Antibody variants against a bacterial DUF465 protein

The starting design is an antibody Fv that sits across the helices and C-terminal end of a bacterial DUF465 domain-containing protein. Every structure here is a computed model of binder and target, and every outcome is a prediction from those models, not a measurement.

Target sequence: MATLARSCVLLIPPTAKQEDATMQSAHLTALEAKHATLDRQISVETHRPAPDQSLLSSLKKRKLQVKQEISSL

Starting design: VH: QVQLVQSGAEVKKPGSSVKVSCKASGGNFDYDRIHWVRQAPGQGLEWIGRIIHVFDIINYNQKFKGRATITADKSTSTAYMELSSLRSEDTAVYYCARSTYEHFLYVRYWGQGTLVTVSS VL: QIQLTQSPSSLSASVGDRVTITCSASSSVKYIYWYQQKPGKAPKAWIYYTSNLASGVPSRFSGSGSGTDYTLTISSLQPEDFATYYCQQNYKGIFTFGGGTKVEIK

Binder residues carry H: or L: for the heavy or light chain, each numbered sequentially, while target residues have no prefix.

On the heavy chain, H:F55 lies against E32, H35 and I70, with H:I57 beside K67, I70 and S71, and H:F104 against Q24, L28 and L73. The light chain meets K17, D20 and A21. Each trial modifies the best design so far and is compared with it, and mutations carry forward only where stated.

Trial 1. H:I52, in CDR-H2, only grazes I70. What does the larger ring of H:I52F do? Result: predicted affinity is higher, and the mutation is kept. The phenylalanine rests on L28 and I70. Hydrogen bonds form from H:R33 to L73, H:Y101 to E32 and L:G93 to S72, while H:N59 loses one to S71. Either the hydrophobic contact or these wider adjustments could account for the gain.

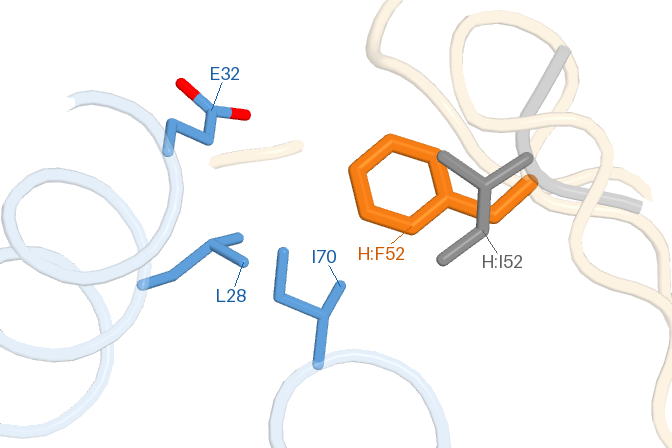
H:I52F beside L28, E32 and I70, with the old side chain gray, the new one orange and target residues blue. Here and below, any dashes link polar atoms that lie close in one sampled model; some don't hold up in repeat predictions, and the text doesn't count them.

Trial 2. H:R33, in CDR-H1, now hydrogen-bonds to the backbone of L73. What happens when H:R33D reverses its charge? Result: predicted binding is greatly reduced, and the variant cannot be placed reliably. L73 ends the target chain, so its terminal carboxylate plausibly welcomes arginine and repels aspartate.

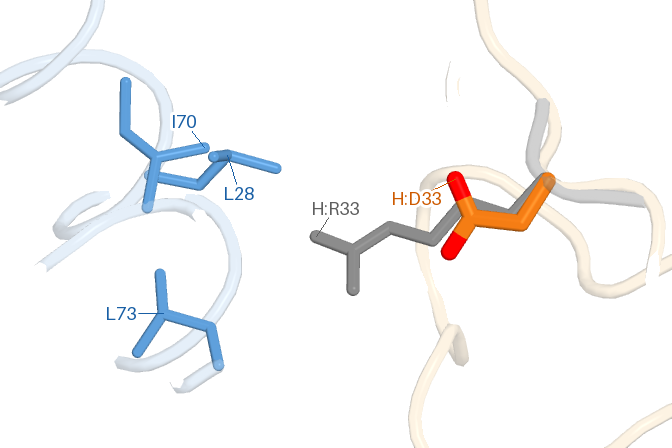
H:R33D, overlaid on the earlier design's pose, with L28, I70 and L73.

Trial 3. L:K92, in CDR-L3, brushes S71 and S72. Does L:K92R, which keeps the positive charge, make a difference? Result: predicted binding is essentially unchanged. Arginine settles against S72, but contact with this small polar residue seems to add little.

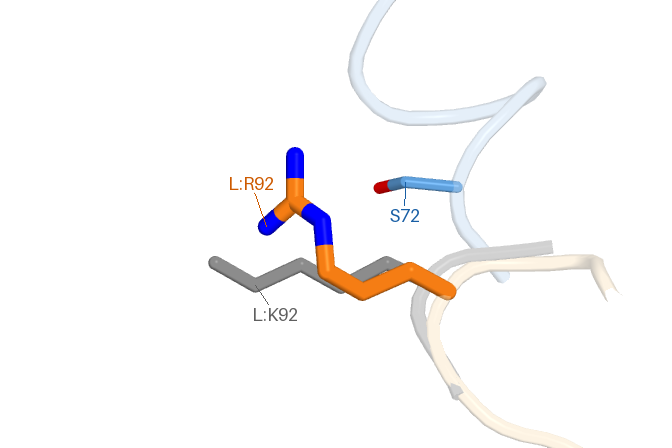
L:K92R next to S72.

Trial 4. H:H103, in CDR-H3, makes marginal contact with A21. How does the hydrophobic substitution H:H103I fare? Result: it underperforms in silico, with no dependable pose. The histidine's slim contact does not explain the loss.

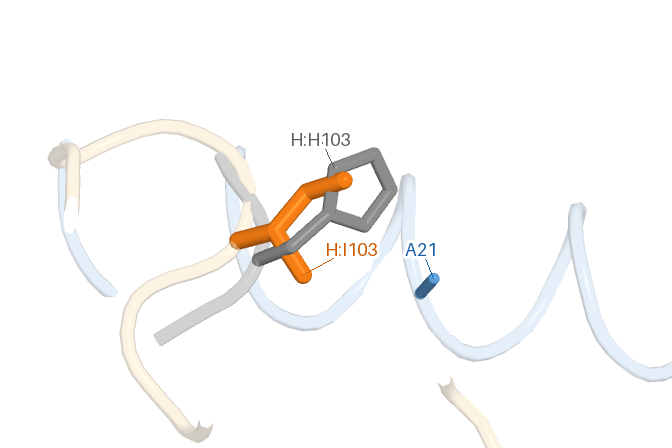
H:H103I near A21.

Trial 5. Next along that loop, H:F104 lies against Q24, L28 and L73. What follows from H:F104P? Result: predicted affinity is much lower, and the binding geometry is uncertain. Proline probably gives up the ring's contact with the two leucines, and it may also distort the loop.

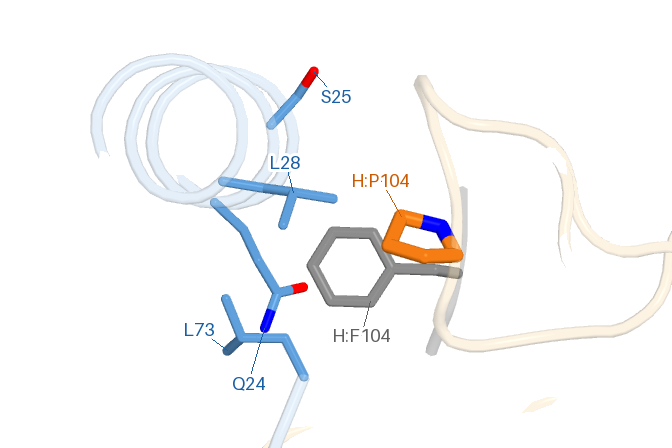
H:F104P with Q24, S25, L28 and L73.

Trial 6. What if H:F104N puts a polar amide against those same three residues? Result: predicted binding is again sharply reduced, without a trustworthy pose. Asparagine lacks proline's backbone constraint, so the two trials together suggest that the large hydrophobic ring is what matters.

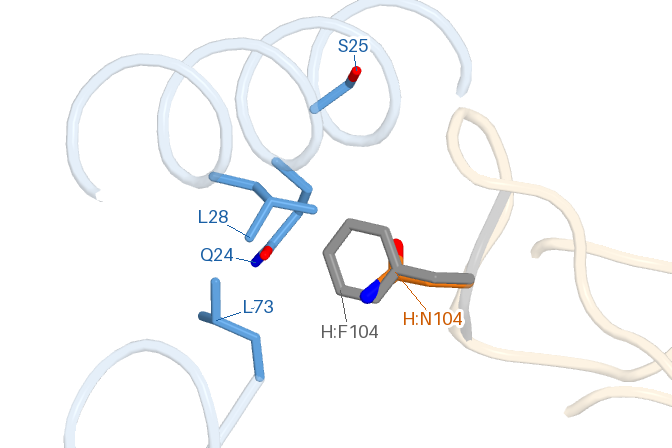
H:F104N, superimposed on the earlier design's pose, with Q24, S25, L28 and L73.

Trial 7. H:N59, in CDR-H2, hydrogen-bonds to the backbone of S71. How does another small polar residue, H:N59T, compare? Result: predicted affinity is lower, and the model yields no clear placement. Threonine is shorter and branched, so it may be unable to reach that backbone.

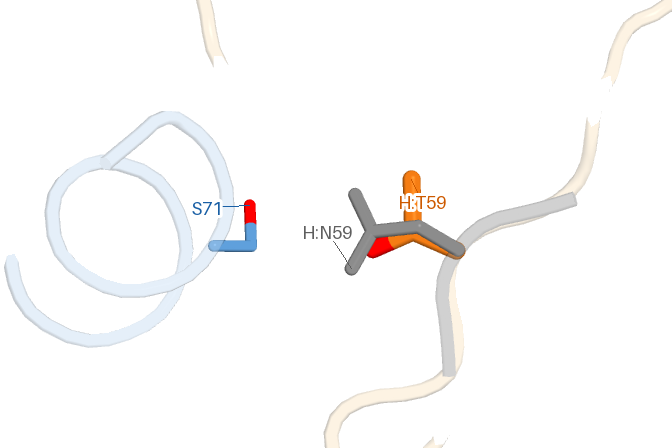
H:N59T beside S71.

Trial 8. H:Y101, in CDR-H3, rests on L28 and E32 and hydrogen-bonds to T29 and E32. What does H:Y101R change? Result: predicted binding is improved, making this the best design so far. Arginine forms a salt bridge with E32, and L:T50 comes into contact with K17. Pairing with the glutamate's charge appears to be worth more than the tyrosine's contacts.

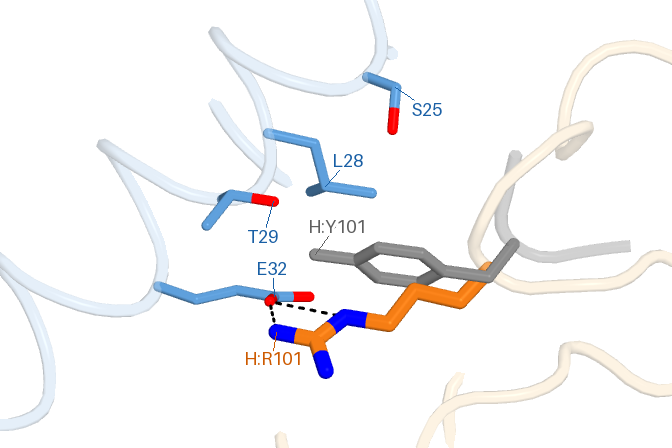
H:Y101R among S25, L28, T29 and E32.

Trial 9. H:F55, in CDR-H2, touches E32, H35 and I70, and its backbone hydrogen-bonds to K67. Does adding a hydroxyl through H:F55Y matter? Result: the variant outperforms in silico and is carried forward. Tyrosine preserves all those contacts and adds a hydrogen bond to E32, the likely source of the gain.

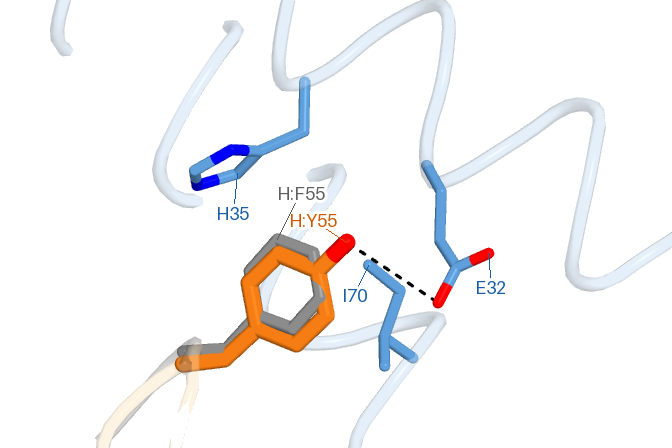
H:F55Y with E32, H35 and I70.

Trial 10. Nearby, H:I57 sits against K67, I70 and S71. How does the longer, more flexible side chain of H:I57M do? Result: predicted affinity is far lower. Methionine trades I70 for Q68. Some contacts form elsewhere, but hydrogen bonds disappear from H:R50 to L73, H:Y55 to E32 and L:G93 to S72. Isoleucine's branched shape may help seat the whole interface.

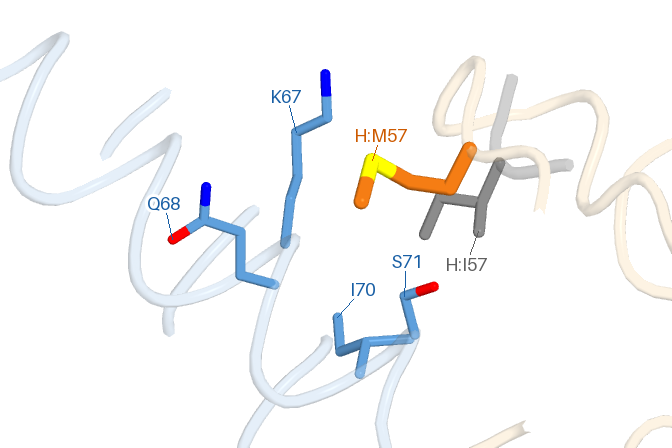
H:I57M alongside K67, Q68, I70 and S71.

Trial 11. H:Y55 engages E32, H35, I70 and K67, while L:Y31, in CDR-L1, touches K17 and hydrogen-bonds to D20. What if H:Y55R and L:Y31E replace both rings with charges? Result: predicted binding is reduced. Both new side chains only skim the target, and L:K30 loses its salt bridge to D20. Opposite charges near E32 and K17 apparently do not make up for the lost packing, though the two mutations' effects cannot be separated.

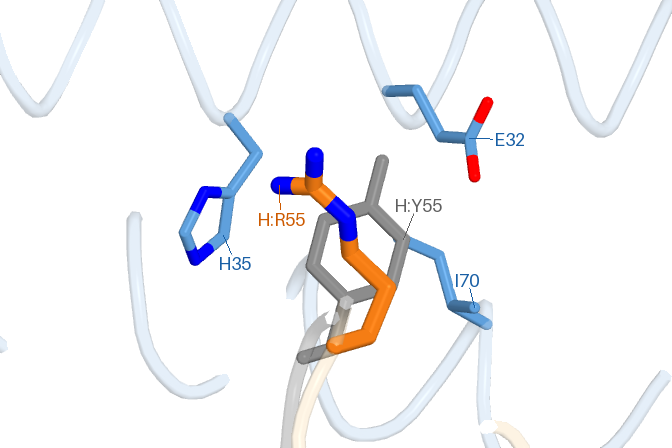
H:Y55R near E32, H35 and I70.

Trial 12. L:G93, in CDR-L3, shares a backbone-to-backbone hydrogen bond with S72. What happens when L:G93I adds a side chain? Result: it underperforms in silico by a wide margin. Isoleucine contacts S72, but the backbone bond is gone, as are those from H:R50 to S71 and L73 and from H:N59 to S71. The bulk probably pushes the target's tail out of position.

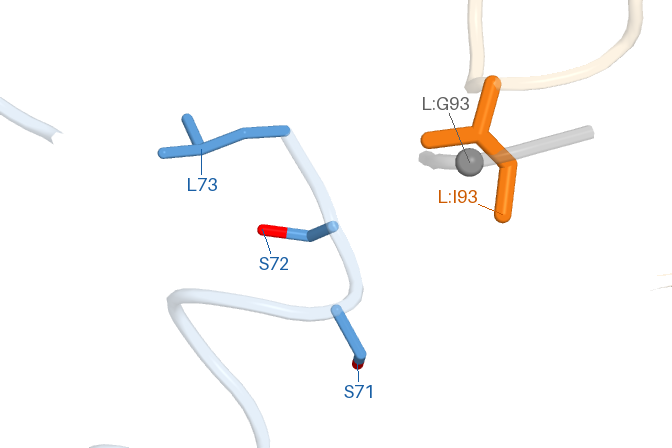
L:G93I beside S71, S72 and L73.

Trial 13. In the same loop, L:N90 scarcely reaches L73. Does the nonpolar replacement L:N90L alter things? Result: predicted affinity stays about level. Leucine's contact with L73 is just as faint, which may be why little changes.

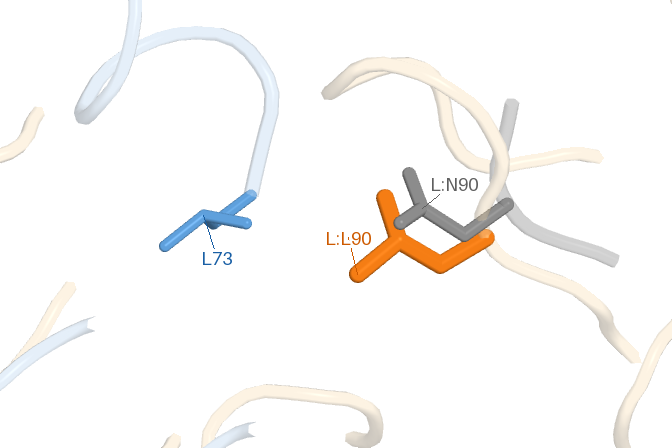
L:N90L next to L73.

Trial 14. H:Y31, in CDR-H1, leans on E32, and H:F52 leans on I70. What comes of pairing H:Y31K with H:F52I, a return to the starting residue? Result: predicted affinity is higher, and both mutations are kept. Lysine adds a salt bridge to E32, while isoleucine only grazes I70. L:G93 gains a backbone bond with L73, and hydrogen bonds from H:R50 to L73 and L:Y31 to D20 are lost. The salt bridge is a plausible contributor, but neither mutation is tested alone in this design.

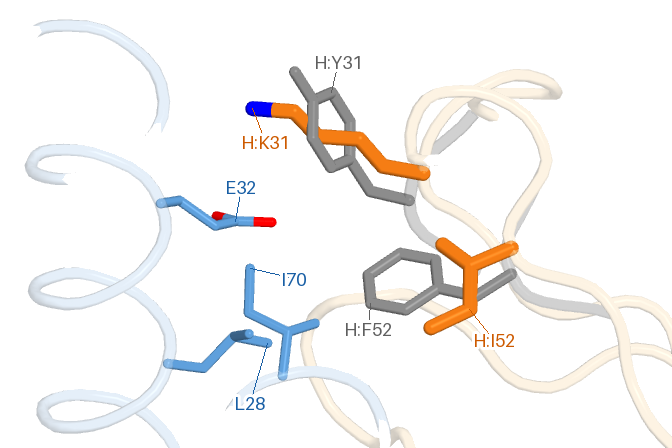
H:Y31K and H:F52I with L28, E32 and I70.

Trial 15. H:Y55 still spans E32, H35 and I70, hydrogen-bonding to E32 and K67. How does the smaller H:Y55N compare? Result: predicted binding is reduced. Asparagine hydrogen-bonds to H35 but gives up the other partners, and H:K31 loses its salt bridge to E32. The ring's reach across this patch seems to count for more than a single polar contact.

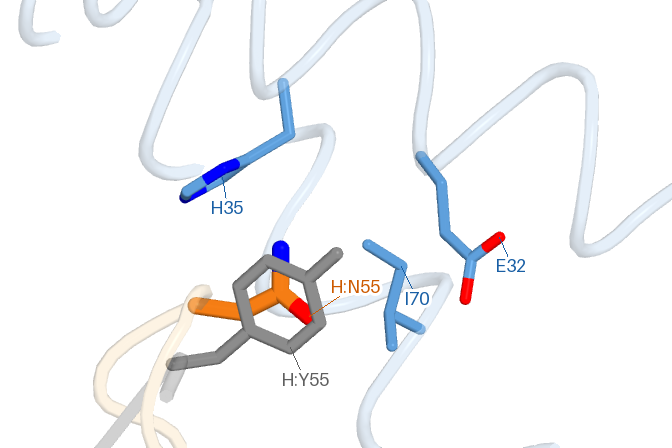
H:Y55N beside E32, H35 and I70.

Trial 16. L:Y49, in CDR-L2, rests on A21. What does removing its hydroxyl with L:Y49F do? Result: predicted binding is about the same. Phenylalanine keeps the contact, suggesting that the ring is enough against alanine's methyl group.

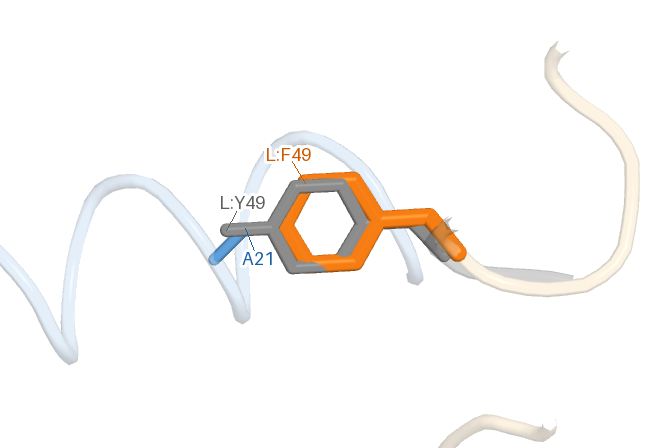
L:Y49F against A21.

Trial 17. The backbone of L:G93 now hydrogen-bonds to that of L73. How does the acidic L:G93D fare? Result: predicted affinity is lower. Aspartate touches S71, the bond to L73 is lost, and H:K31 parts from E32. Since isoleucine also does poorly here, a side chain likely obstructs close backbone pairing, and the terminal carboxylate may repel this one too.

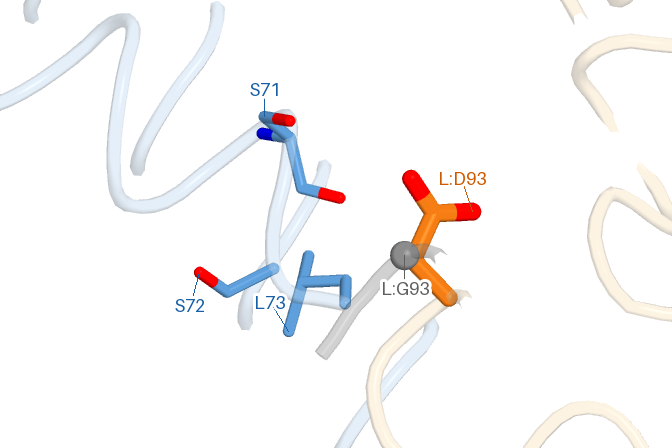
L:G93D with S71, S72 and L73.

Trial 18. L:Y31 lies along K17, D20 and A21, hydrogen-bonding to the backbones of K17 and A21, while L:K92 brushes S71 through L73. What do L:Y31F and L:K92R do together? Result: predicted binding is effectively unchanged. Phenylalanine keeps the packing without the hydrogen bonds, and arginine again meets S72. Since L:K92R alone is neutral in trial 3, the hydroxyl appears dispensable.

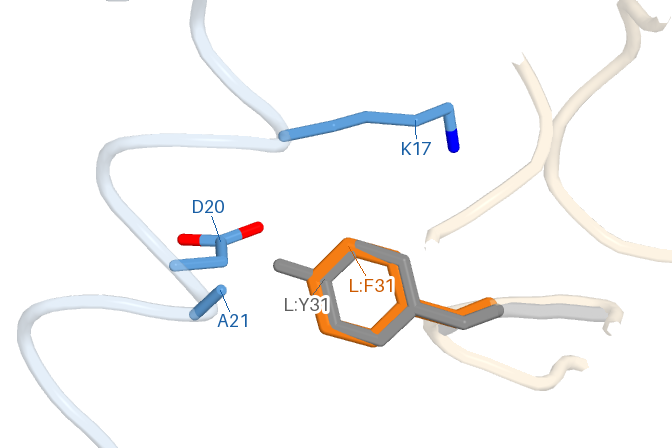
L:Y31F near K17, D20 and A21.

The best design overall comes from trial 14 and differs from the start by H:Y31K, H:F55Y and H:Y101R. Its predicted affinity is much higher than the starting design's, and its interface is modeled with moderate confidence.

Final design: VH: QVQLVQSGAEVKKPGSSVKVSCKASGGNFDKDRIHWVRQAPGQGLEWIGRIIHVYDIINYNQKFKGRATITADKSTSTAYMELSSLRSEDTAVYYCARSTREHFLYVRYWGQGTLVTVSS VL: QIQLTQSPSSLSASVGDRVTITCSASSSVKYIYWYQQKPGKAPKAWIYYTSNLASGVPSRFSGSGSGTDYTLTISSLQPEDFATYYCQQNYKGIFTFGGGTKVEIK

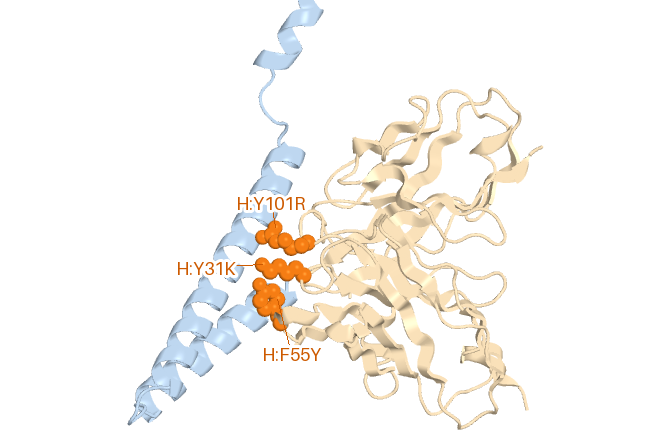
The whole final complex, with the target pale blue, the binder pale orange and side chains that differ from the start as orange spheres.

So what does this target want? The predictions favor surrounding E32 with positive charges and hydrogen-bond donors: arginine at H:101, tyrosine at H:55 and, on the evidence of a paired mutation, lysine at H:31. They also favor well-fitted hydrophobic side chains, with H:F104 against L28 and L73 and the branched H:I57 against I70. Phenylalanine at H:52 helps in one setting, but the best design does without it.

At the target's tail, the models prefer close hydrogen bonding to the backbone, made by H:R50, H:N59 and glycine at L:93. Aromatic rings at L:31 and L:49 cover the patch from K17 to A21, seemingly with or without hydroxyls, and L:90 and L:92 tolerate the mutations tried. The predictions argue against an acid at H:33, a side chain at L:93, losing the ring at H:55 or H:104, methionine at H:57, threonine at H:59 and isoleucine at H:103.